# Reading a binder interface, one change at a time: a minibinder on a DUF2505 protein

The surface in question is mostly greasy. On this DUF2505 domain-containing protein from Myxococcia, the binder covers a long helix near the end of the chain, where A148, V149, F152 and L156 face outward. It also covers neighboring strands and loops that offer W78, I95, T97, F100 and V104. Polar features are sparse: R151 on the helix, N33 and N160 near one edge, and exposed backbone around M75 to M99.

The binder is a 67-residue minibinder. Its main helix, roughly residues 43 to 58, supplies most of the contacts, and its strands add a second set against the target's helix. Everything here, shapes and shifts in binding alike, comes from computer modelling; nothing was measured in a lab.

Target sequence: MKIEANARMPYPRSLVFSTYRDRLPKLVPFLPNIKGIEVLSRQDEPELGQTRLVNRWHAKGDIPKVAQKILKPEMLAWDDHASWDERAWTVDWRIETKMFTESVRCHGHNVYLEDGEGTLLQIRGELEVNLAGIPGVPRFLAGSIAPAVERFIVALLTPNLTSVAKGLEAFLRAEGEAEARSGA

Starting binder sequence: MEVELEYSKDDKYYTLKFTAKNDDGEIIETLTFKAKKDDDNSSGFNIVLYVLYLIAAFVLVKKFKFR

The predicted pose of the binder on its target:
């Protein structure tokens, strides 16, 4: 199932790109339902303008009681494996879930474009679910249900991706206001 | 965004329904399953668990509701 979203931010492309790449954990107060973001690894290749990052996102997650025996809060996390290309203003990303890892494939390619004095972020990805690996799911149901699950999850993700861009904008605005006060 | 999980049953089936709503209360999408009551595989519960995990791990949801 394809993932497509666009977000516009009234800040220069270099600032938007570097903020997302280098300062992601600082955005957490501006991101709904995120407890924290850990940088698990960072590998720079400055001669190529490339950075490989693995970030662990920890969701707050308000788990329904019916699932609490199995879904613990620690499992509400994912690892974002991202390859940032500063020369191309792109990022290739792949999500690794803590549970059902082999039953979920989610990856994509984002492009940061100049938009006047601002930035247009183009998000393009794909979600693929495989229910056949889940215990107790009959094979004949796995193929018939997977598209509906993909459609449901992608429909929820699209506005969330815009929300993250709004969080980045709010972070930059708050930082600019704090600097103006201290410059007095 | 808010996600509701509804559970209902009749003589033969459990019906499980997820409903996603935006901040204005409008339904964005629904997902519905039926599972047989005497199904030894417990397939309905495992699918619900899988979908709940995907929502909780990928989606920035303000609130889950269970009925």

Each variant below alters the working design, meaning the best version so far. Try guessing each result from the heading before reading on.

## F18→L

Consider F18→L, which is predicted to leave binding about where it was. Residue 18 sits on a binder strand, where the phenylalanine rests against the target's F152. Leucine keeps that contact with a smaller, non-aromatic side chain. Small differences appear elsewhere: the binder's V3 reaches L156 and I47 reaches I145, while Y50 loses V104 and A56 loses L76. A plausible reading is that this spot needs a greasy side chain more than an aromatic ring. The change is not carried forward.

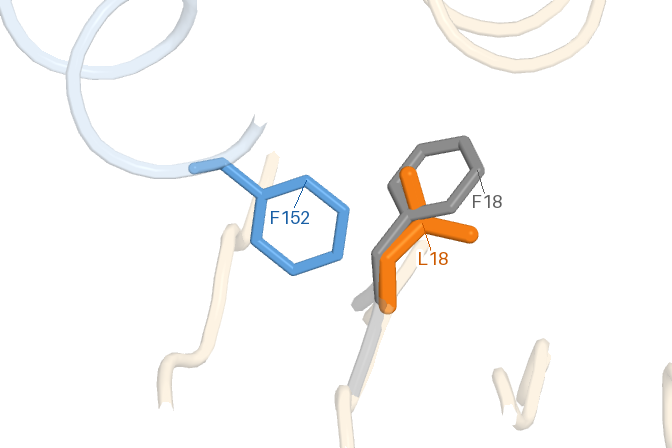
F18→L at the target's F152, with the old side chain in gray, the new one in orange and the target residue in blue. These views use one predicted model apiece and draw its polar contacts as dashes; the text goes by what most predictions agree on, which may be fewer bonds.

## L49→M

The L49→M change is predicted to be neutral for binding. L49 lies on the binder's main helix and nestles among A67, I70 and L71 of the target. Methionine touches the same three residues. Both side chains are nonpolar and similar in bulk, which probably explains why the swap matters so little. The working design stays as it was, with leucine at 49.

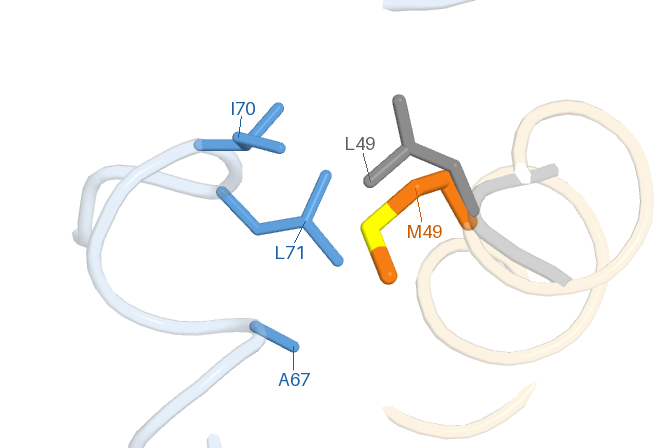
L49→M beside the target's A67, I70 and L71.

## L31→F/Y50→H

Under L31→F/Y50→H, the interface with the target is expected to become much weaker. In the working design, the binder's L31 packs against the target helix at A148, V149 and F152. Y50, on the binder's helix, touches F100, S103, V104, V129, L131 and I134, and its side chain hydrogen-bonds to the backbone of S103. The model cannot place this variant reliably, so there are no new contacts to interpret. One possibility is that phenylalanine is too large for the space leucine filled, but the two changes came together and neither can be singled out. Both are dropped.

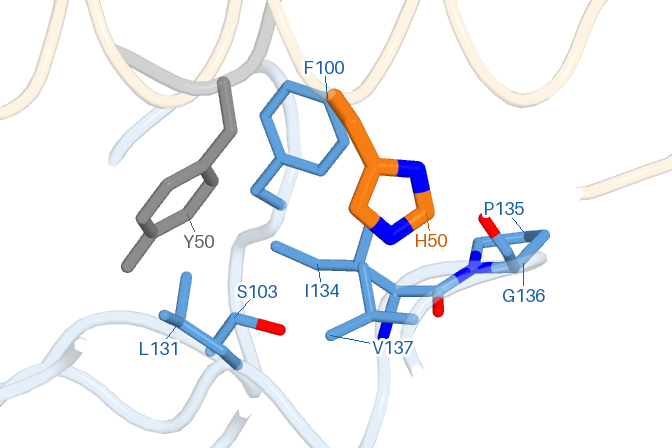
Y50→H, with the variant laid onto the earlier design's pose, near the target's F100, S103, L131, I134, P135, G136 and V137.

## F58→Y/L60→T

The F58→Y/L60→T variant of the binder is predicted to lose affinity. F58, near the end of the binder's helix, sits against I95, T97 and V104 of the target. L60, in the loop that follows, packs on P32, I34 and N160, and its backbone hydrogen-bonds to N160. No trustworthy placement emerges for the variant, so the fate of these contacts is unknown. Both replacements bring a hydroxyl group into largely greasy surroundings, a likely cost, though the pair leaves the blame undivided. Neither change is kept.

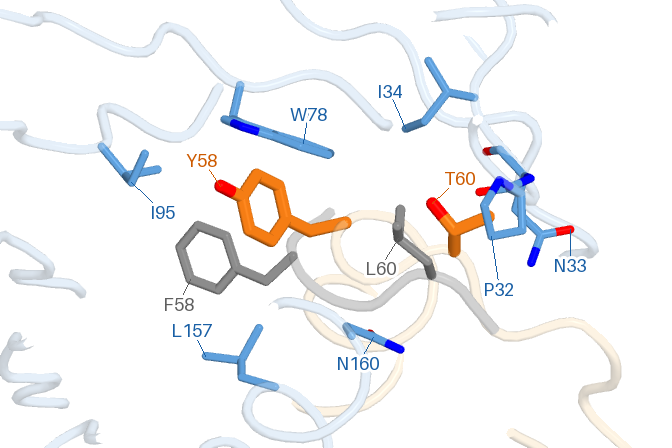
F58→Y/L60→T, with the variant laid onto the earlier design's pose, near the target's P32, N33, I34, W78, I95, L157 and N160.

## N46→L/L60→A

The affinity conferred by N46→L/L60→A is predicted to exceed that of the working design. N46, early in the binder's helix, used its side chain to hydrogen-bond to the backbone of the target's P135. Leucine gives up that bond and packs on I134, G136 and V137 instead. At position 60, alanine keeps only light contact with P32, N33 and N160. Nearby, the backbones of the binder's F58 and V59 pick up hydrogen bonds to N160 and N33. The greasy contacts gained at 46 may well help, but the changes were not tested apart. Both join the working design.

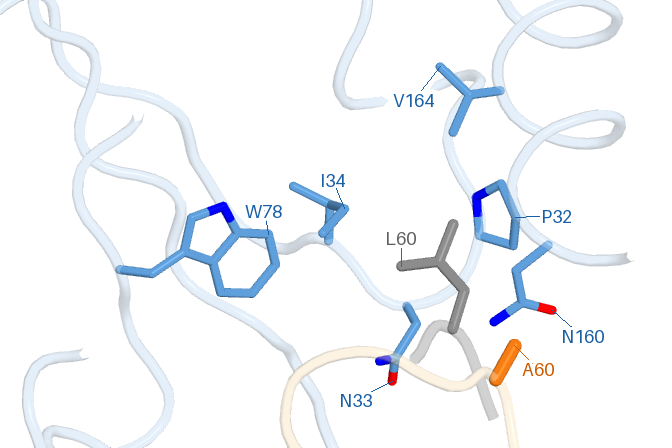
L60→A near the target's P32, N33, I34, W78, N160 and V164.

## L54→F/F58→L

Consider L54→F/F58→L, which is predicted to worsen binding badly. These two helix residues of the binder are neighbors at the interface: L54 packs on the target's V104 and I153, while F58 covers W78, I95 and T97 and hydrogen-bonds to N160 through its backbone. The variant adds bulk at one position and removes it at the other. Its modelled pose is too uncertain to show what replaces the old contacts. A poor fit after this exchange of sizes is a reasonable guess, with no way to divide the effect. The working design keeps L54 and F58.

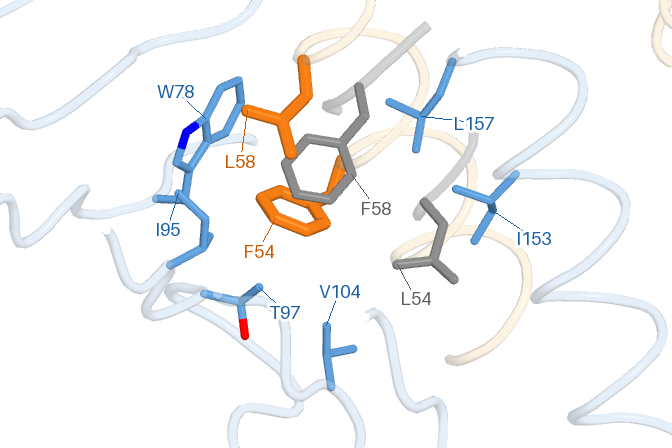
L54→F/F58→L near the target's W78, I95, T97, V104, I153 and L157.

## A56→G/F64→L

The A56→G/F64→L change is predicted to hurt binding severely. A56 is on the binder's helix, near the target's L76; F64 is on the last strand, against the target's P64. Glycine at 56 leaves only a faint touch on N33, and leucine at 64 has no lasting contact with the target. Farther away, the side chain of the binder's Y53 loses its hydrogen bond to the backbone of A77. Leucine is still greasy but smaller than phenylalanine and has no ring, so lost reach at 64 may contribute. Glycine could matter too, and the pair is set aside.

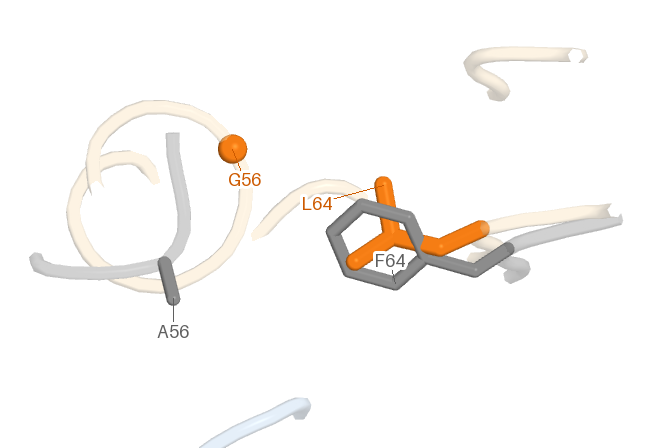
A56→G/F64→L, with the old binder laid onto the new pose and no target residue close enough to be drawn.

## I47→V/Y53→R

Under I47→V/Y53→R, the interface with the target is predicted to become far weaker. The binder's Y53 is deeply engaged: it packs on L71, M75, L76, T97, M99 and F100, and its side chain hydrogen-bonds to the backbone of M75, A77 and M99. Arginine retains only L76 from that packing and hydrogen-bonds instead to the backbone of K60 and D62. Valine at 47 still finds greasy neighbors in F100, L131 and I134. The whole binder also shifts. Trading an aromatic ring for a charged chain in a mostly nonpolar site is a likely problem, although I47→V came along with it. The working design is unchanged.

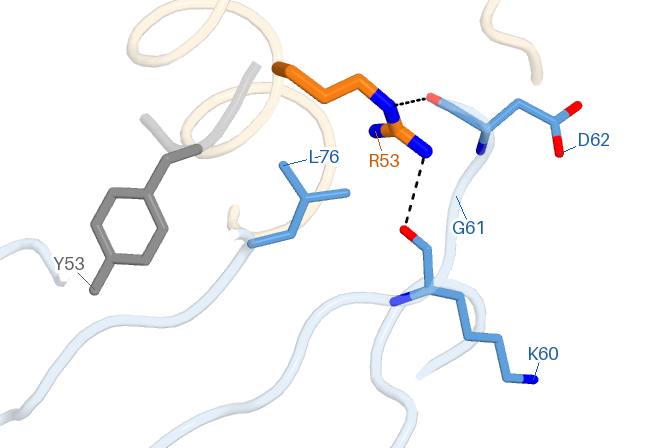
Y53→R, with the old binder laid onto the new pose, near the target's K60, G61, D62 and L76.

## F64→R

The F64→R variant of the binder is predicted to lose a great deal of affinity. Here position 64 changes alone. The phenylalanine's contact with the target's P64 disappears, and the arginine settles on nothing in its place. The binder's V3 and L5 gain contacts with L156 and P64, while L46 loses V137. Giving up an aromatic side chain for a charged one probably costs greasy contact here, though a single lost neighbor seems small beside so large a predicted drop. F64 stays.

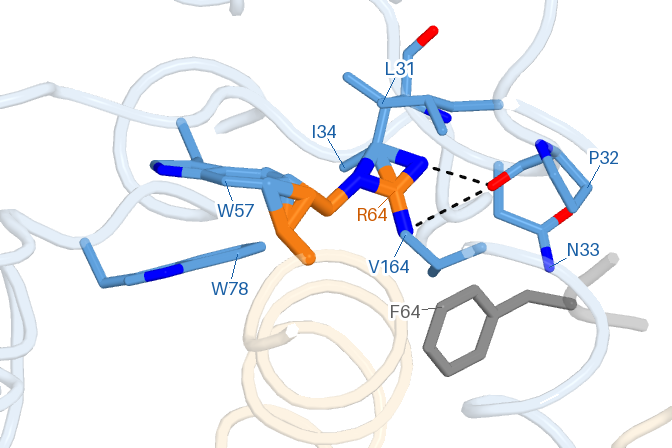
F64→R, with the old binder laid onto the new pose, near the target's L31, P32, N33, I34, W57, W78 and V164.

## L31→R/L46→T

The affinity conferred by L31→R/L46→T is predicted to trail far behind that of the working design. L31 sits on the greasy face of the target's helix, at A148, V149 and F152. L46 packs on I134, G136 and V137. The modelled position of this variant is not dependable, so its new contacts remain unknown. Arginine places a charge where leucine had nonpolar company, and threonine is smaller and more polar than leucine. Either could hurt, and the test doesn't separate them. Both leucines remain.

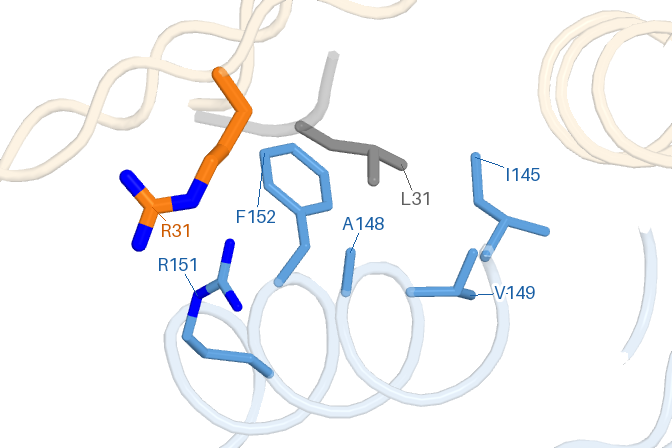
L31→R, with the variant laid onto the earlier design's pose, near the target's I145, A148, V149, R151 and F152.

## L49→I/F58→Y

Consider L49→I/F58→Y, which is predicted to make binding far worse. L49 now packs on the target's I70 and L71, and F58 on W78, I95 and T97, with a backbone hydrogen bond to N160. Again the model offers no pose worth reading in detail. Isoleucine is as greasy as leucine but branches closer to the backbone, while tyrosine adds a polar group to phenylalanine's ring. Shape at one site, polarity at the other, or both may be at fault. The working design goes on without them.

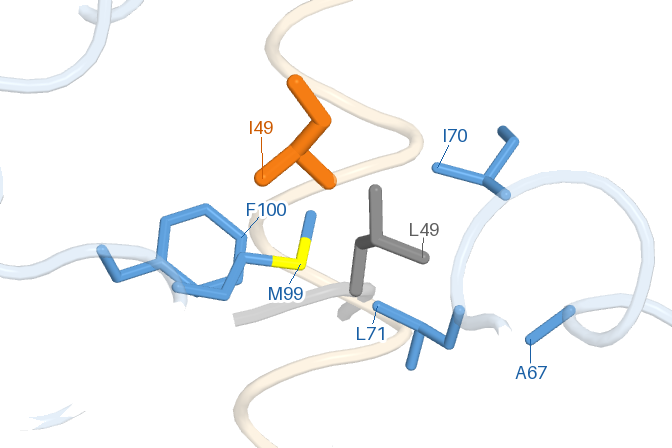
L49→I, with the variant laid onto the earlier design's pose, near the target's A67, I70, L71, M99 and F100.

## T19→I/Y50→L

The T19→I/Y50→L change is predicted to help binding. Residue 19, on a binder strand, makes no steady contact with the target before or after. At 50, the tyrosine's broad set of contacts shrinks to F100 alone, and its side-chain hydrogen bond to the backbone of S103 is lost. Meanwhile the binder's S43 gains G136 and V137, and L46 gives up V137. The contacts don't explain the gain, since position 50 appears to lose more than it wins. Nor can the benefit be assigned to either change. Both enter the working design.

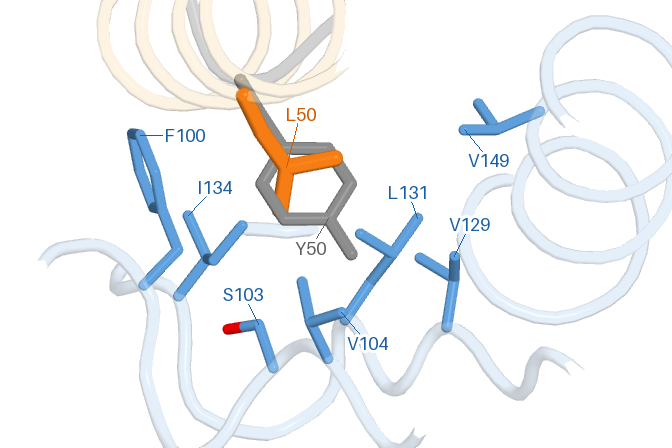
Y50→L near the target's F100, S103, V104, V129, L131, I134 and V149.

## L50→V

Under L50→V, the interface with the target is predicted to become weaker. This tests the new leucine by itself. Valine still touches the target's F100 and even adds L131. Elsewhere, the binder's L46 regains V137 while S43 loses G136. Valine is shorter than leucine, so a looser fit is possible, but the listed contacts don't show it and the cause stays open. Leucine remains at 50.

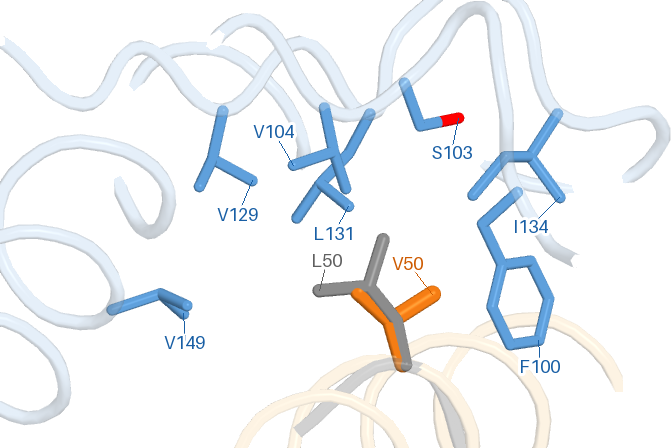
L50→V near the target's F100, S103, V104, V129, L131, I134 and V149.

## E29→P/Y53→A

The E29→P/Y53→A variant of the binder is predicted to lose much of its affinity. E29, on a binder strand, forms a salt bridge with the target's R151 and packs on F152 and A155. Proline still packs there, adding L156, but has no charge to pair with R151. At 53, alanine touches only M99 and F100, losing the rest of the tyrosine's packing and all its side-chain hydrogen bonds to the target's backbone. The pose moves as well. Losing the salt bridge and the large aromatic side chain are both credible causes, and they can't be weighed separately. E29 and Y53 stay.

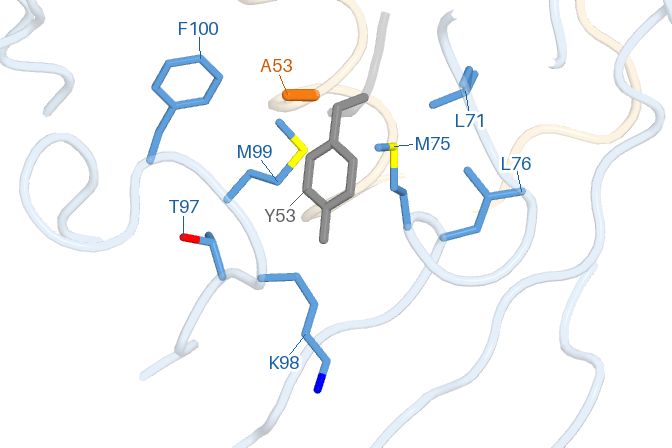
Y53→A near the target's L71, M75, L76, T97, K98, M99 and F100.

## A57→L

The affinity conferred by A57→L is predicted to exceed that of the working design. Position 57, late in the binder's helix, holds an alanine that touches only W78 of the target. Leucine packs on L76, A77, W78 and T97, and the backbone at 57 now hydrogen-bonds to N33. There are small losses: F33 lets go of I145, A56 of L76, and F58 of T97. The larger greasy side chain probably fills space that alanine left open. This was a single change, so the predicted gain belongs to it. Leucine at 57 is carried forward.

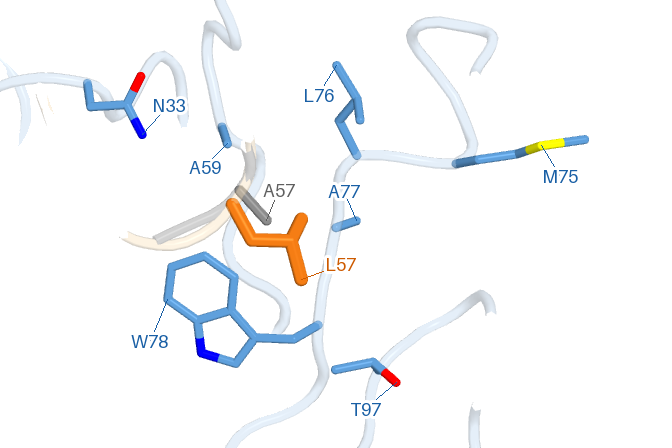
A57→L near the target's N33, A59, M75, L76, A77, W78 and T97.

## A56→Y

Consider A56→Y, which is predicted to worsen binding. The alanine, one residue before the new leucine, hydrogen-bonds to the target's N33 through its backbone. Tyrosine packs on D62, I63 and P64, but that hydrogen bond is gone, as is the one from the backbone of the binder's V59 to N33. F58 gains a contact with L157. Tyrosine's bulk may disturb the close backbone fit around N33, outweighing the contacts it adds. Alanine stays at 56.

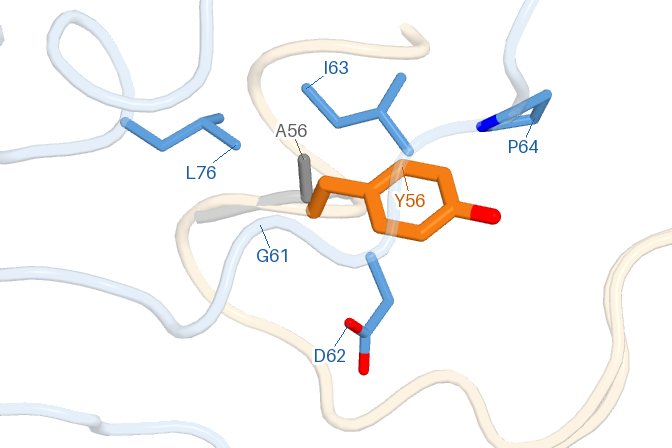
A56→Y near the target's G61, D62, I63, P64 and L76.

## A60→P

The A60→P change is predicted to be neutral for binding. The loop alanine packs on the target's P32 and uses its backbone to hydrogen-bond to N160. Proline packs on both residues, but its hydrogen bond to N160 is absent, and so is the one from the backbone of V59 to N33. Proline's backbone is less able to hydrogen-bond, which fits the first loss; the added packing may offset it. The working design keeps alanine.

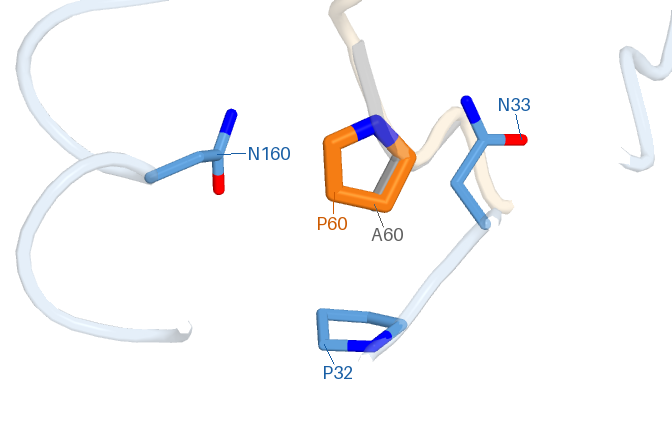
A60→P near the target's P32, N33 and N160.

## L49→M, in the current design

Under L49→M, the interface with the target is predicted to become neither stronger nor weaker. The surroundings have changed since this swap first appeared: L49 now packs on I70, L71 and F100. Methionine touches A67 and I70 instead. Exchanging one medium-sized greasy side chain for another again seems to cost little. Leucine is retained.

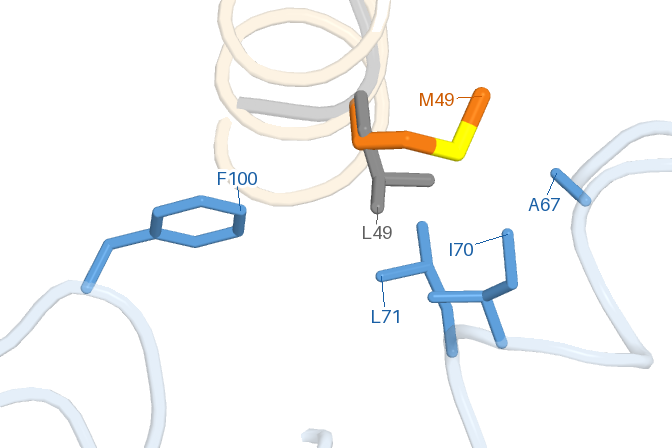
L49→M near the target's A67, I70, L71 and F100.

## The final design

The best design overall is therefore the one that gained A57→L, which also carries N46→L, L60→A, T19→I and Y50→L. It is predicted to bind far better than the starting binder, and the model is confident in its interface.

Final binder sequence: MEVELEYSKDDKYYTLKFIAKNDDGEIIETLTFKAKKDDDNSSGFLIVLLVLYLIALFVAVKKFKFR

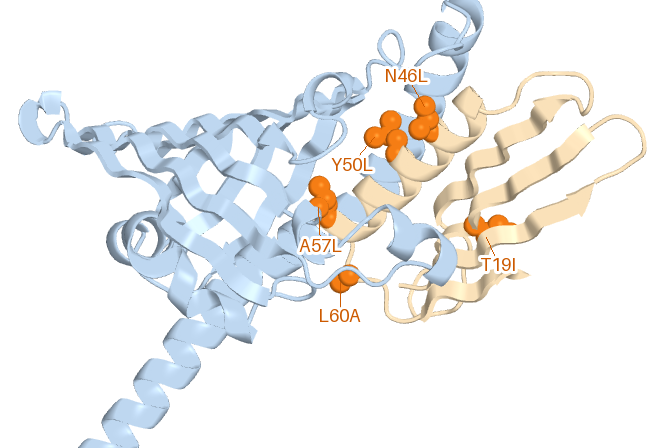
The whole final complex, with the target in pale blue, the binder in pale orange and the side chains that differ from the start as orange spheres.

## What this target wants from a binder

The predictions favor a greasy helix laid across a greasy surface, with a few well-placed polar contacts. The clearest lesson is at 57, where leucine outdoes alanine by covering L76, A77, W78 and T97. Next door, 56 is better left small: tyrosine there is predicted to hurt, and glycine also fared badly, though alongside another change.

Position 64 favors phenylalanine. Arginine alone is predicted to be very costly, and leucine did poorly in a pair. Position 53 appears to want its tyrosine, which combines broad packing with side-chain hydrogen bonds to the target's backbone; arginine and alanine both came with large predicted losses, but never alone. The same caution applies to keeping leucine at 31 and 54, phenylalanine at 58, and glutamate at 29 opposite R151.

Some sites are more forgiving. Leucine and methionine look interchangeable at 49, as do phenylalanine and leucine at 18, and alanine and proline at 60. At 50, leucine is preferred to valine, while its advantage over tyrosine is tied up with T19→I. Leucine at 46 is promising for the surface around I134, but its benefit was never isolated.

What to avoid, then, is charge at the greasy contacts, bulk at 56, and the loss of large side chains that already fit. Counting contacts is not enough either: the predicted gain with Y50→L came as contacts at that position fell away.